# Design review: a minibinder for a Lacibacter histidine kinase

The surface covered by the binder was formed by one face of a helix and a neighbouring β-strand. It belongs to a HAMP domain-containing histidine kinase from Lacibacter, and the sequence used may be a single domain of that protein. All structures and binding effects here were computed, and none was measured.

Target: MKNQFALKQLVGHVAQSILPSAVSRNSFFVNDIAPDLQVSADRDVLASVLSNLLQTAVAQTESDCIRISAYEQQQQVFLQVNENGRCYNADIFTKMEQLMPMAAVLGGAVAITPAKNGLELALRFRTEV

Starting 63-residue minibinder: MTEYFFAYDGRNMSFEDDDITADGSLNLDVDGKRVRADDPAIVRDILAVVGLNYDDVLAALRQ

Predicted structure:
Amino acid sequence: MKNQFALKQLVGHVAQSILPSAVSRNSFFVNDIAPDLQVSADRDVLASVLSNLLQTAVAQTESDCIRISAYEQQQQVFLQVNENGRCYNADIFTKMEQLMPMAAVLGGAVAITPAKNGLELALRFRTEV
Amino acid sequence: MTEYFFAYDGRNMSFEDDDITADGSLNLDVDGKRVRADDPAIVRDILAVVGLNYDDVLAALRQ
Repeated sequence: MKNQFALKQLVGHVAQSILPSAVSRNSFFVNDIAPDLQVSADRDVLASVLSNLLQTAVAQTESDCIRISAYEQQQQVFLQVNENGRCYNADIFTKMEQLMPMAAVLGGAVAITPAKNGLELALRFRTEV
Repeated sequence: MTEYFFAYDGRNMSFEDDDITADGSLNLDVDGKRVRADDPAIVRDILAVVGLNYDDVLAALRQ
């Protein structure tokens, strides 16, 4: 059974748990998710996807701000991880592909898109009412 | 409300926008413990780590 919870709180807990990795890259996290954004999804699977997504983002940064935001549209949540880093890691596509099966368990997908000043790593997942 | 997760002086820290008070002090989590920093020089340095300007933040809080 999927539980309803505040997405901001889950993302904050995950960010705190991987903060040492970000610090080793001289980077920090900013959690911009609205405190009233509630989701209904598998918390353990979502936490695992988020952890791997943020670790993938950290690996691409050096002395950078890693900003996390999200919004809900039509029973889907779109979560974005934006970074400005110049550090290119050629295996980012492989790492994101490896996350796809787990994102599919959540009824969603992961993707990488170019952003104005860097990269955007995205996760979409289904939220049940 | 924005949360910041970062390191300062070799310690892992976090705070939210609401943790900055109009009197210039900052409530924050340091290595899992809730503490208050009220030395303006220290608060200024911490805010600078995450790209915030102390004077601008205080001006905004005081309107």

In the starting model, the binder's first strand paired with the target's strand through backbone hydrogen bonds, binder E3 to target N31 and binder F5 to target F29. Binder Y4, F6 and V50 lay against side chains of that target strand, while F5, A7 and N12 reached the target helix. Each design was made from the best one so far, the incumbent, and compared with it. Edits always refer to the binder.

## 1. V49→F

V49→F gave what was predicted to be a poorer binder than the incumbent. V49, on the binder's first helix, only grazed target F28, and the phenylalanine did no more. The larger ring found no new surface, though the contacts do not explain why it cost anything.

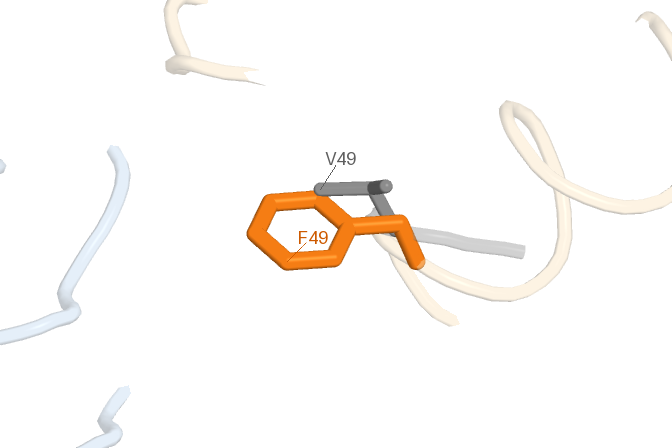
V49→F, with no target residue near enough to draw; close-ups show old side chains in gray, new ones in orange and target residues in blue. Each close-up shows one of several predicted models, with close polar atoms joined by dashes; a bond that most other predictions lack is treated as absent in the text.

## 2. F6→R

The F6→R variant was predicted to bind far worse. F6, in the first strand, had rested against target F28, and with arginine the binder could not be placed reliably. A flexible, charged side chain was probably a poor substitute for a ring beside this aromatic residue.

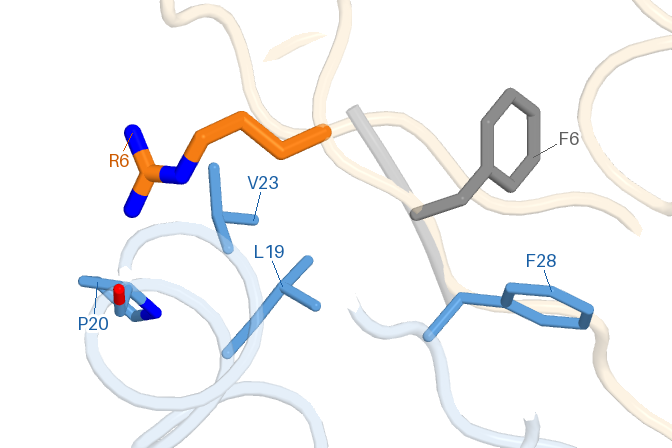
F6→R laid onto the earlier pose, with target L19, P20, V23 and F28.

## 3. E3→W + E16→D

With E3→W + E16→D, much of the predicted affinity was lost. Binder E3 had lain against target K8 and hydrogen-bonded to N31. The binder now took a different pose, with W3 against target F93 and P114 and its backbone bonded to I112. On the second strand, binder E16 had brushed target K8, whereas D16 had no lasting contact. Either edit could have destabilized the original arrangement.

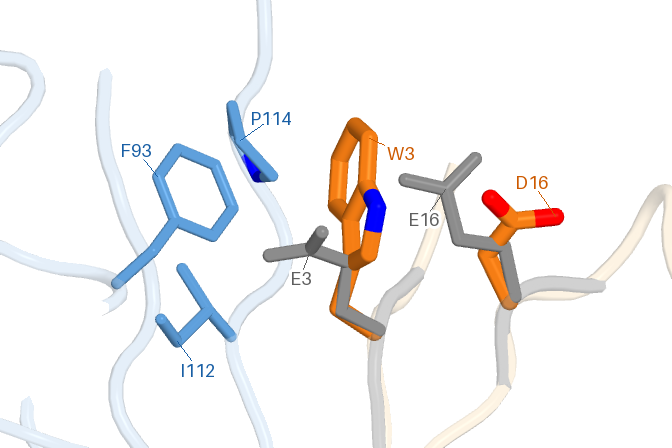
E3→W + E16→D, with the old binder laid onto the new pose, beside target F93, I112 and P114.

## 4. F5→K + A7→K + D29→E

F5→K + A7→K + D29→E made for a much poorer binder in the prediction. No dependable pose emerged. Binder F5 had filled a patch formed by target G12, A15, Q16, L19 and F29, and A7 had met target V23; binder D29, on the third strand, had no regular partner. Placing charges on largely nonpolar surface was a plausible cause, but the edits were not separated.

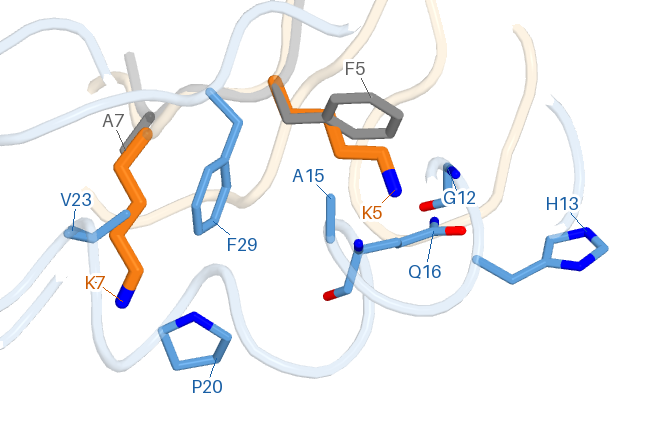
F5→K + A7→K laid onto the earlier pose, with target residues including A15, Q16, V23 and F29.

## 5. F6→V

The F6→V variant was expected to bind far more weakly. The model no longer settled on a pose. Valine is hydrophobic and well suited to strands, so those properties were apparently not enough. It probably lacked the reach and flat face that F6 had offered target F28.

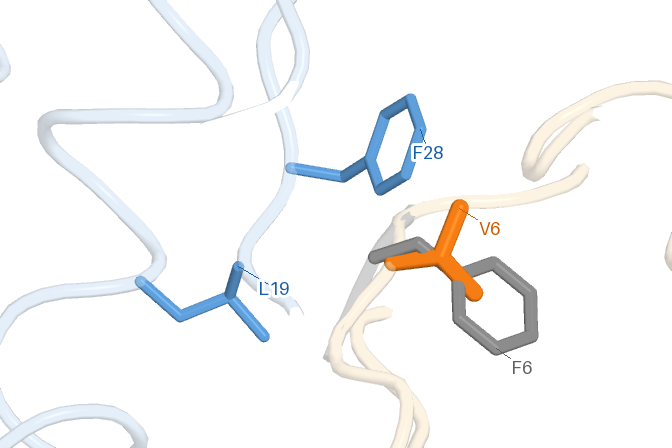
F6→V, with target L19 and F28.

## 6. F5→M + F6→L

As a result of F5→M + F6→L, predicted affinity fell. Binder M5 kept the backbone bond to target F29 and still lay against A15, Q16 and F29, but lost G12 and L19. Binder L6 only skimmed target L19 and F28, where F6 had been seated against F28. These nonpolar replacements preserved a pose, and the thinner packing at either position may account for the decline.

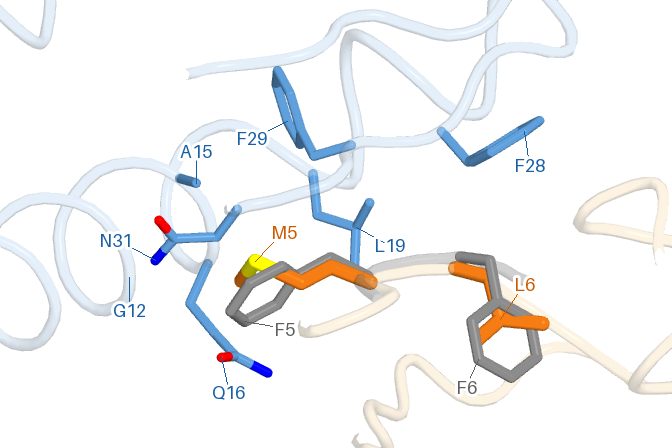
F5→M + F6→L, with target residues including A15, Q16, L19, F28 and F29.

## 7. Y4→E

Y4→E yielded a far poorer binder than the incumbent, by prediction. Binder Y4 had covered target V30, between the residues that paired the strands. With glutamate, the pose became uncertain. Exchanging an aromatic ring for a carboxylate probably removed useful nonpolar cover from the valine.

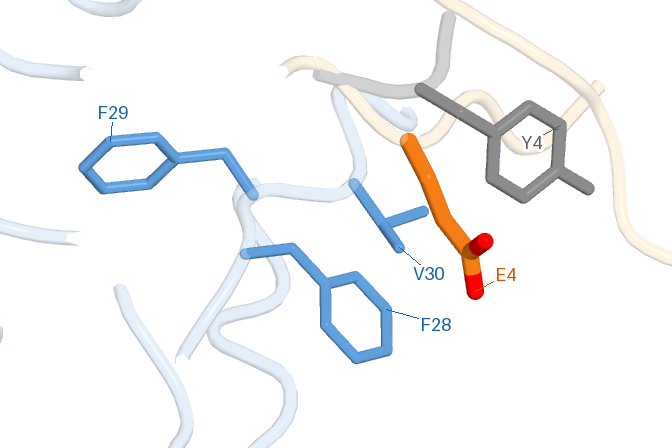
Y4→E, with target F28, F29 and V30.

## 8. F5→R

The F5→R variant bound much worse in the model. No reliable placement was found. This edit isolated a positive charge at binder position 5, where the ring had sat between the target's helix and strand. Target A15, L19 and F29 presumably offered little to compensate for taking that charge out of water.

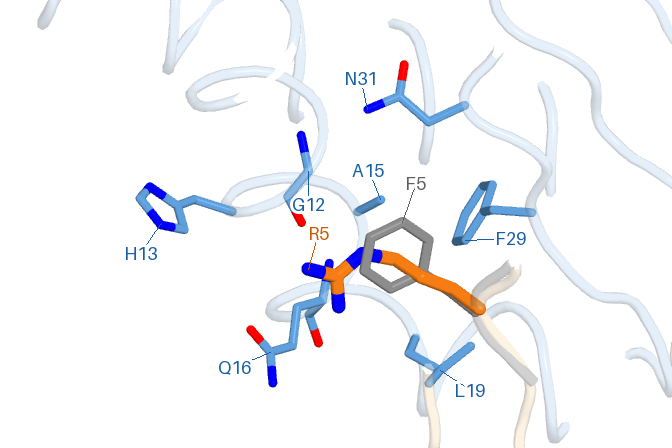
F5→R laid onto the earlier pose, with target residues including G12, A15, Q16, L19 and F29.

## 9. A7→I

With A7→I, predicted affinity dropped sharply. The methyl group of binder A7 had fitted against target V23, and the isoleucine version had no trustworthy pose. Although its chemistry matched the valine, isoleucine branches right beside the backbone, and that shape may have been hard to accommodate.

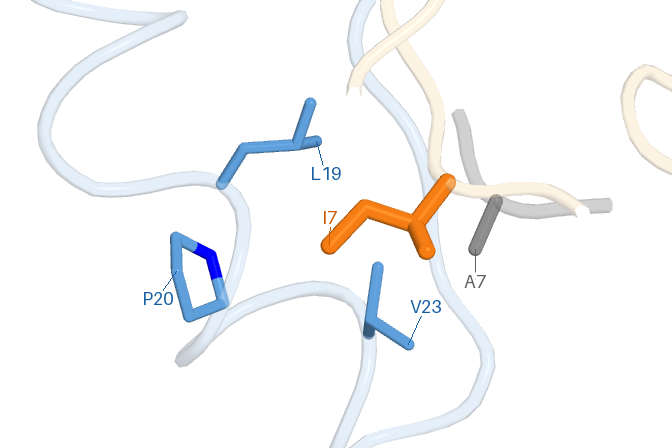
A7→I, with target L19, P20 and V23.

## 10. F6→Y + A7→G + M13→Y

F6→Y + A7→G + M13→Y produced a binder predicted to be far poorer. The model could not place it with any assurance. The edits added a hydroxyl to the ring facing target F28, removed the methyl facing V23, and put a ring where binder M13, on the second strand, had lightly touched target L19. Glycine also tends to weaken strands, but no single edit could be blamed.

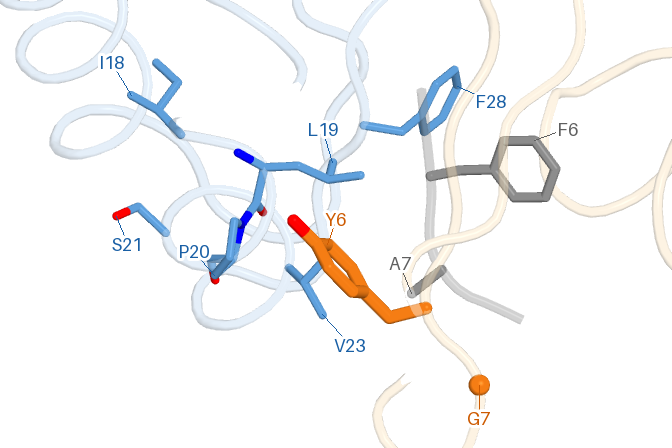
F6→Y + A7→G laid onto the earlier pose, with target residues including L19, V23 and F28.

## 11. E3→T + F5→W + N12→T

The E3→T + F5→W + N12→T variant was computed to bind far worse. It lacked a credible pose. Threonines replaced binder E3, the partner of target N31, and binder N12, which had leaned on target L19 from the second strand. Tryptophan may have been too large for the space held by F5, though the threonines could also have been responsible.

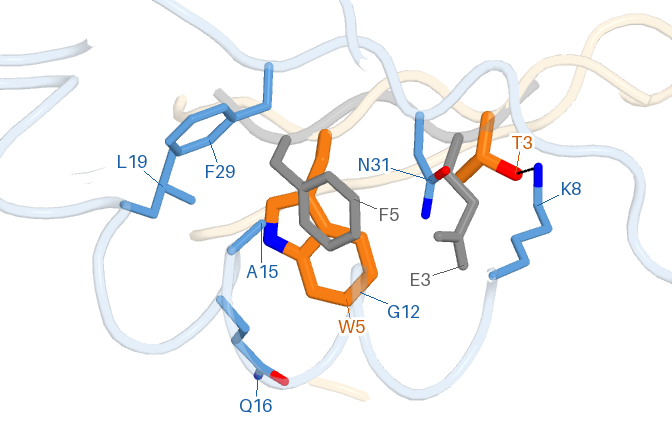
F5→W + E3→T, with target residues including K8, A15, L19, F29 and N31.

## 12. M1→N + F5→L + L28→A

As a result of M1→N + F5→L + L28→A, predicted affinity rose. Binder N1 kept the backbone hydrogen bond to target K8. Binder L5 gave up target G12 but retained A15, Q16, L19 and F29, along with the strand pairing. Binder position 28, on the third strand, had no sustained target contact before or after.

An aromatic ring was evidently not required at position 5, and leucine reached target L19 where methionine had not. Still, the contacts do not explain the gain or assign it to one edit. All three were carried forward in the new incumbent.

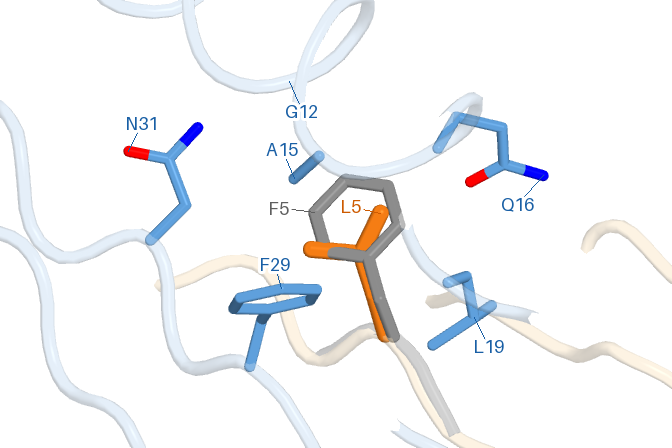
F5→L, with target G12, A15, Q16, L19, F29 and N31.

## 13. E3→Q + A22→P

E3→Q + A22→P gave what was predicted to be a better binder than the incumbent. Binder Q3 kept the hydrogen bonds that E3 had made to target N31 and also settled against that residue. A neutral amide can both donate and accept hydrogen bonds, which may suit an asparagine partner. Binder P22 stayed off the interface, as A22 had, but could have stiffened its loop. The pair was kept, with the credit unresolved.

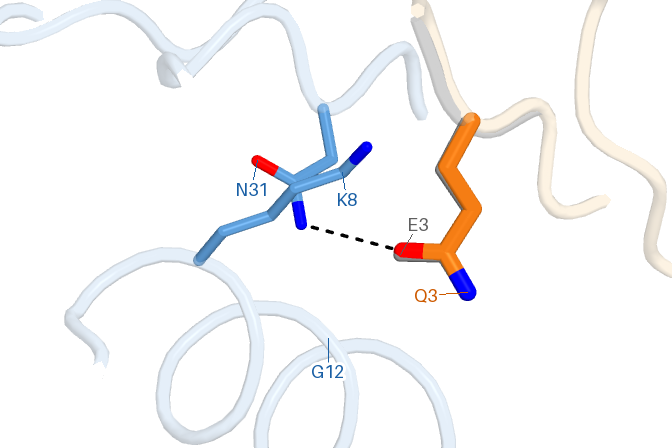
E3→Q, with target K8, G12 and N31.

## 14. N12→F

The N12→F variant was predicted to bind better. Binder N12 had met only target L19, while F12 spread across L19, P20 and V23. These form a nonpolar patch on the target helix, and covering it with a ring probably supplied the gain. This edit was made alone, so the credit was its own, and the design became the incumbent.

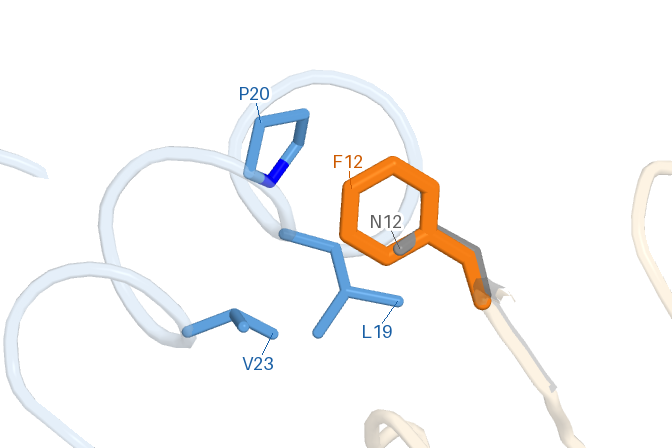
N12→F, with target L19, P20 and V23.

## 15. F6→Y + S14→D

With F6→Y + S14→D, a large part of the modelled affinity was lost. Binder Y6 made only glancing contact with target L19 and F28. On the second strand, binder D14 hydrogen-bonded to target Q16, which S14 had merely brushed, and binder Q3 picked up packing against N31. The looser fit on F28 may have outweighed these additions, although a cost from the aspartate could not be excluded.

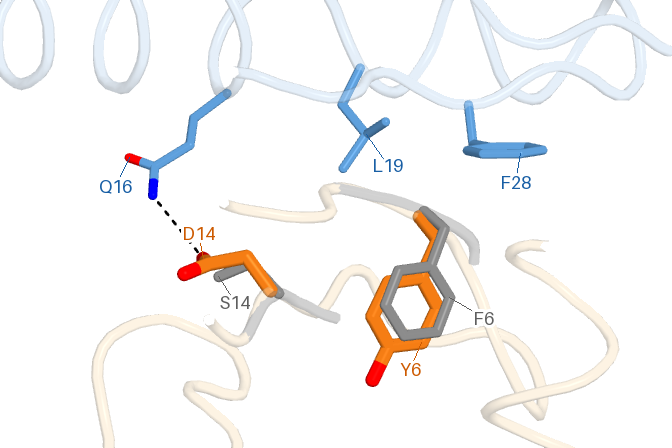
F6→Y + S14→D, with target Q16, L19 and F28.

## 16. F6→Q

F6→Q left a binder expected to be far poorer than the incumbent. Binder Q6 still lay against target F28, so the contacts alone do not explain the loss. As with the other replacements here, the likely lesson was that a nonpolar phenyl ring suited this spot in a way that mere contact could not reproduce.

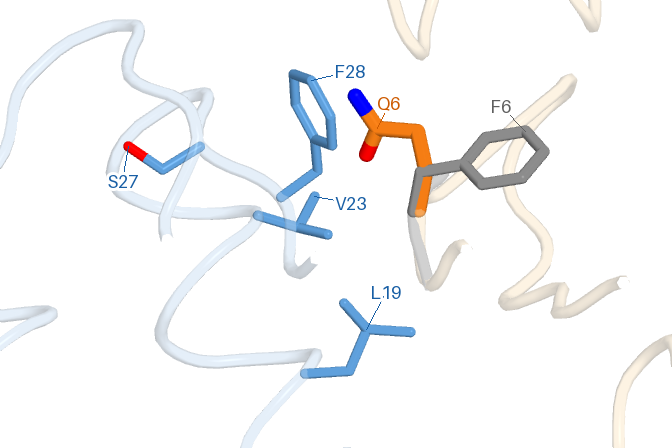
F6→Q, with target L19, V23, S27 and F28.

## 17. N1→D + A7→K

The N1→D + A7→K variant bound worse in the prediction. Binder D1 kept the backbone bond to target K8, and binder K7 still rested on target V23, leaving no obvious lost contact. Position 7 could therefore hold a long side chain in this background. A charge beside V23 may have been unfavorable, but the two edits were not tested apart.

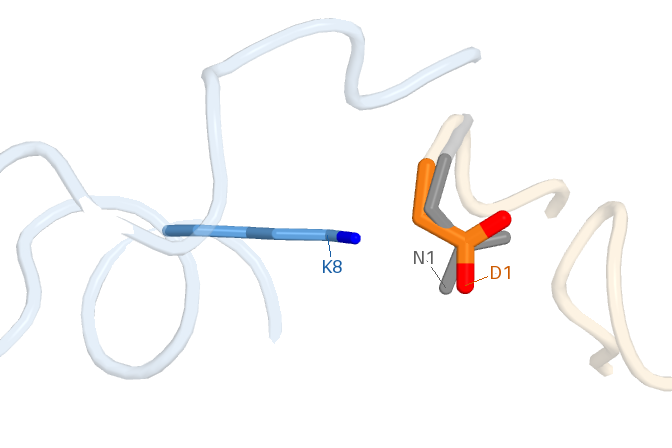
N1→D, with target K8.

## What the target wants from a binder

The best design was design 14, carrying M1→N + E3→Q + F5→L + N12→F + A22→P + L28→A. It was predicted to bind far better than the starting design, with a confidently modelled interface.

Final sequence: NTQYLFAYDGRFMSFEDDDITPDGSLNADVDGKRVRADDPAIVRDILAVVGLNYDDVLAALRQ

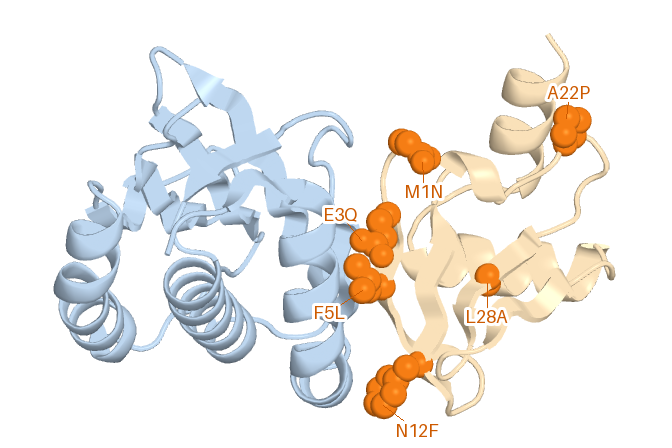
The final complex, with the target in pale blue, the binder in pale orange and side chains that differ from the start as orange spheres.

The predictions favored a binder strand paired with the target's strand, with positions 3 and 5 bonding to the backbone of target N31 and F29. Position 3 was best served by a polar side chain able to hydrogen-bond to N31, glutamine in the best design. Around this pairing, binder N1 and T2 hydrogen-bonded to target K8 and D32, and binder E16 formed a salt bridge with K8.

The favored packing was mostly nonpolar: tyrosine at binder position 4 over target V30, leucine or phenylalanine at 5 against A15, Q16, L19 and F29, and a small alanine at 7 beside V23. Target F28 was best met by phenylalanine at 6, supported by binder V50. The clearest single gain came from phenylalanine at 12, covering target L19, P20 and V23.

The predictions argued against charges at binder positions 4 to 6, and less firmly at 7, and against isoleucine at 7 or phenylalanine at 49. Above all, they favored leaving binder F6 in place, since every design that replaced it fared worse.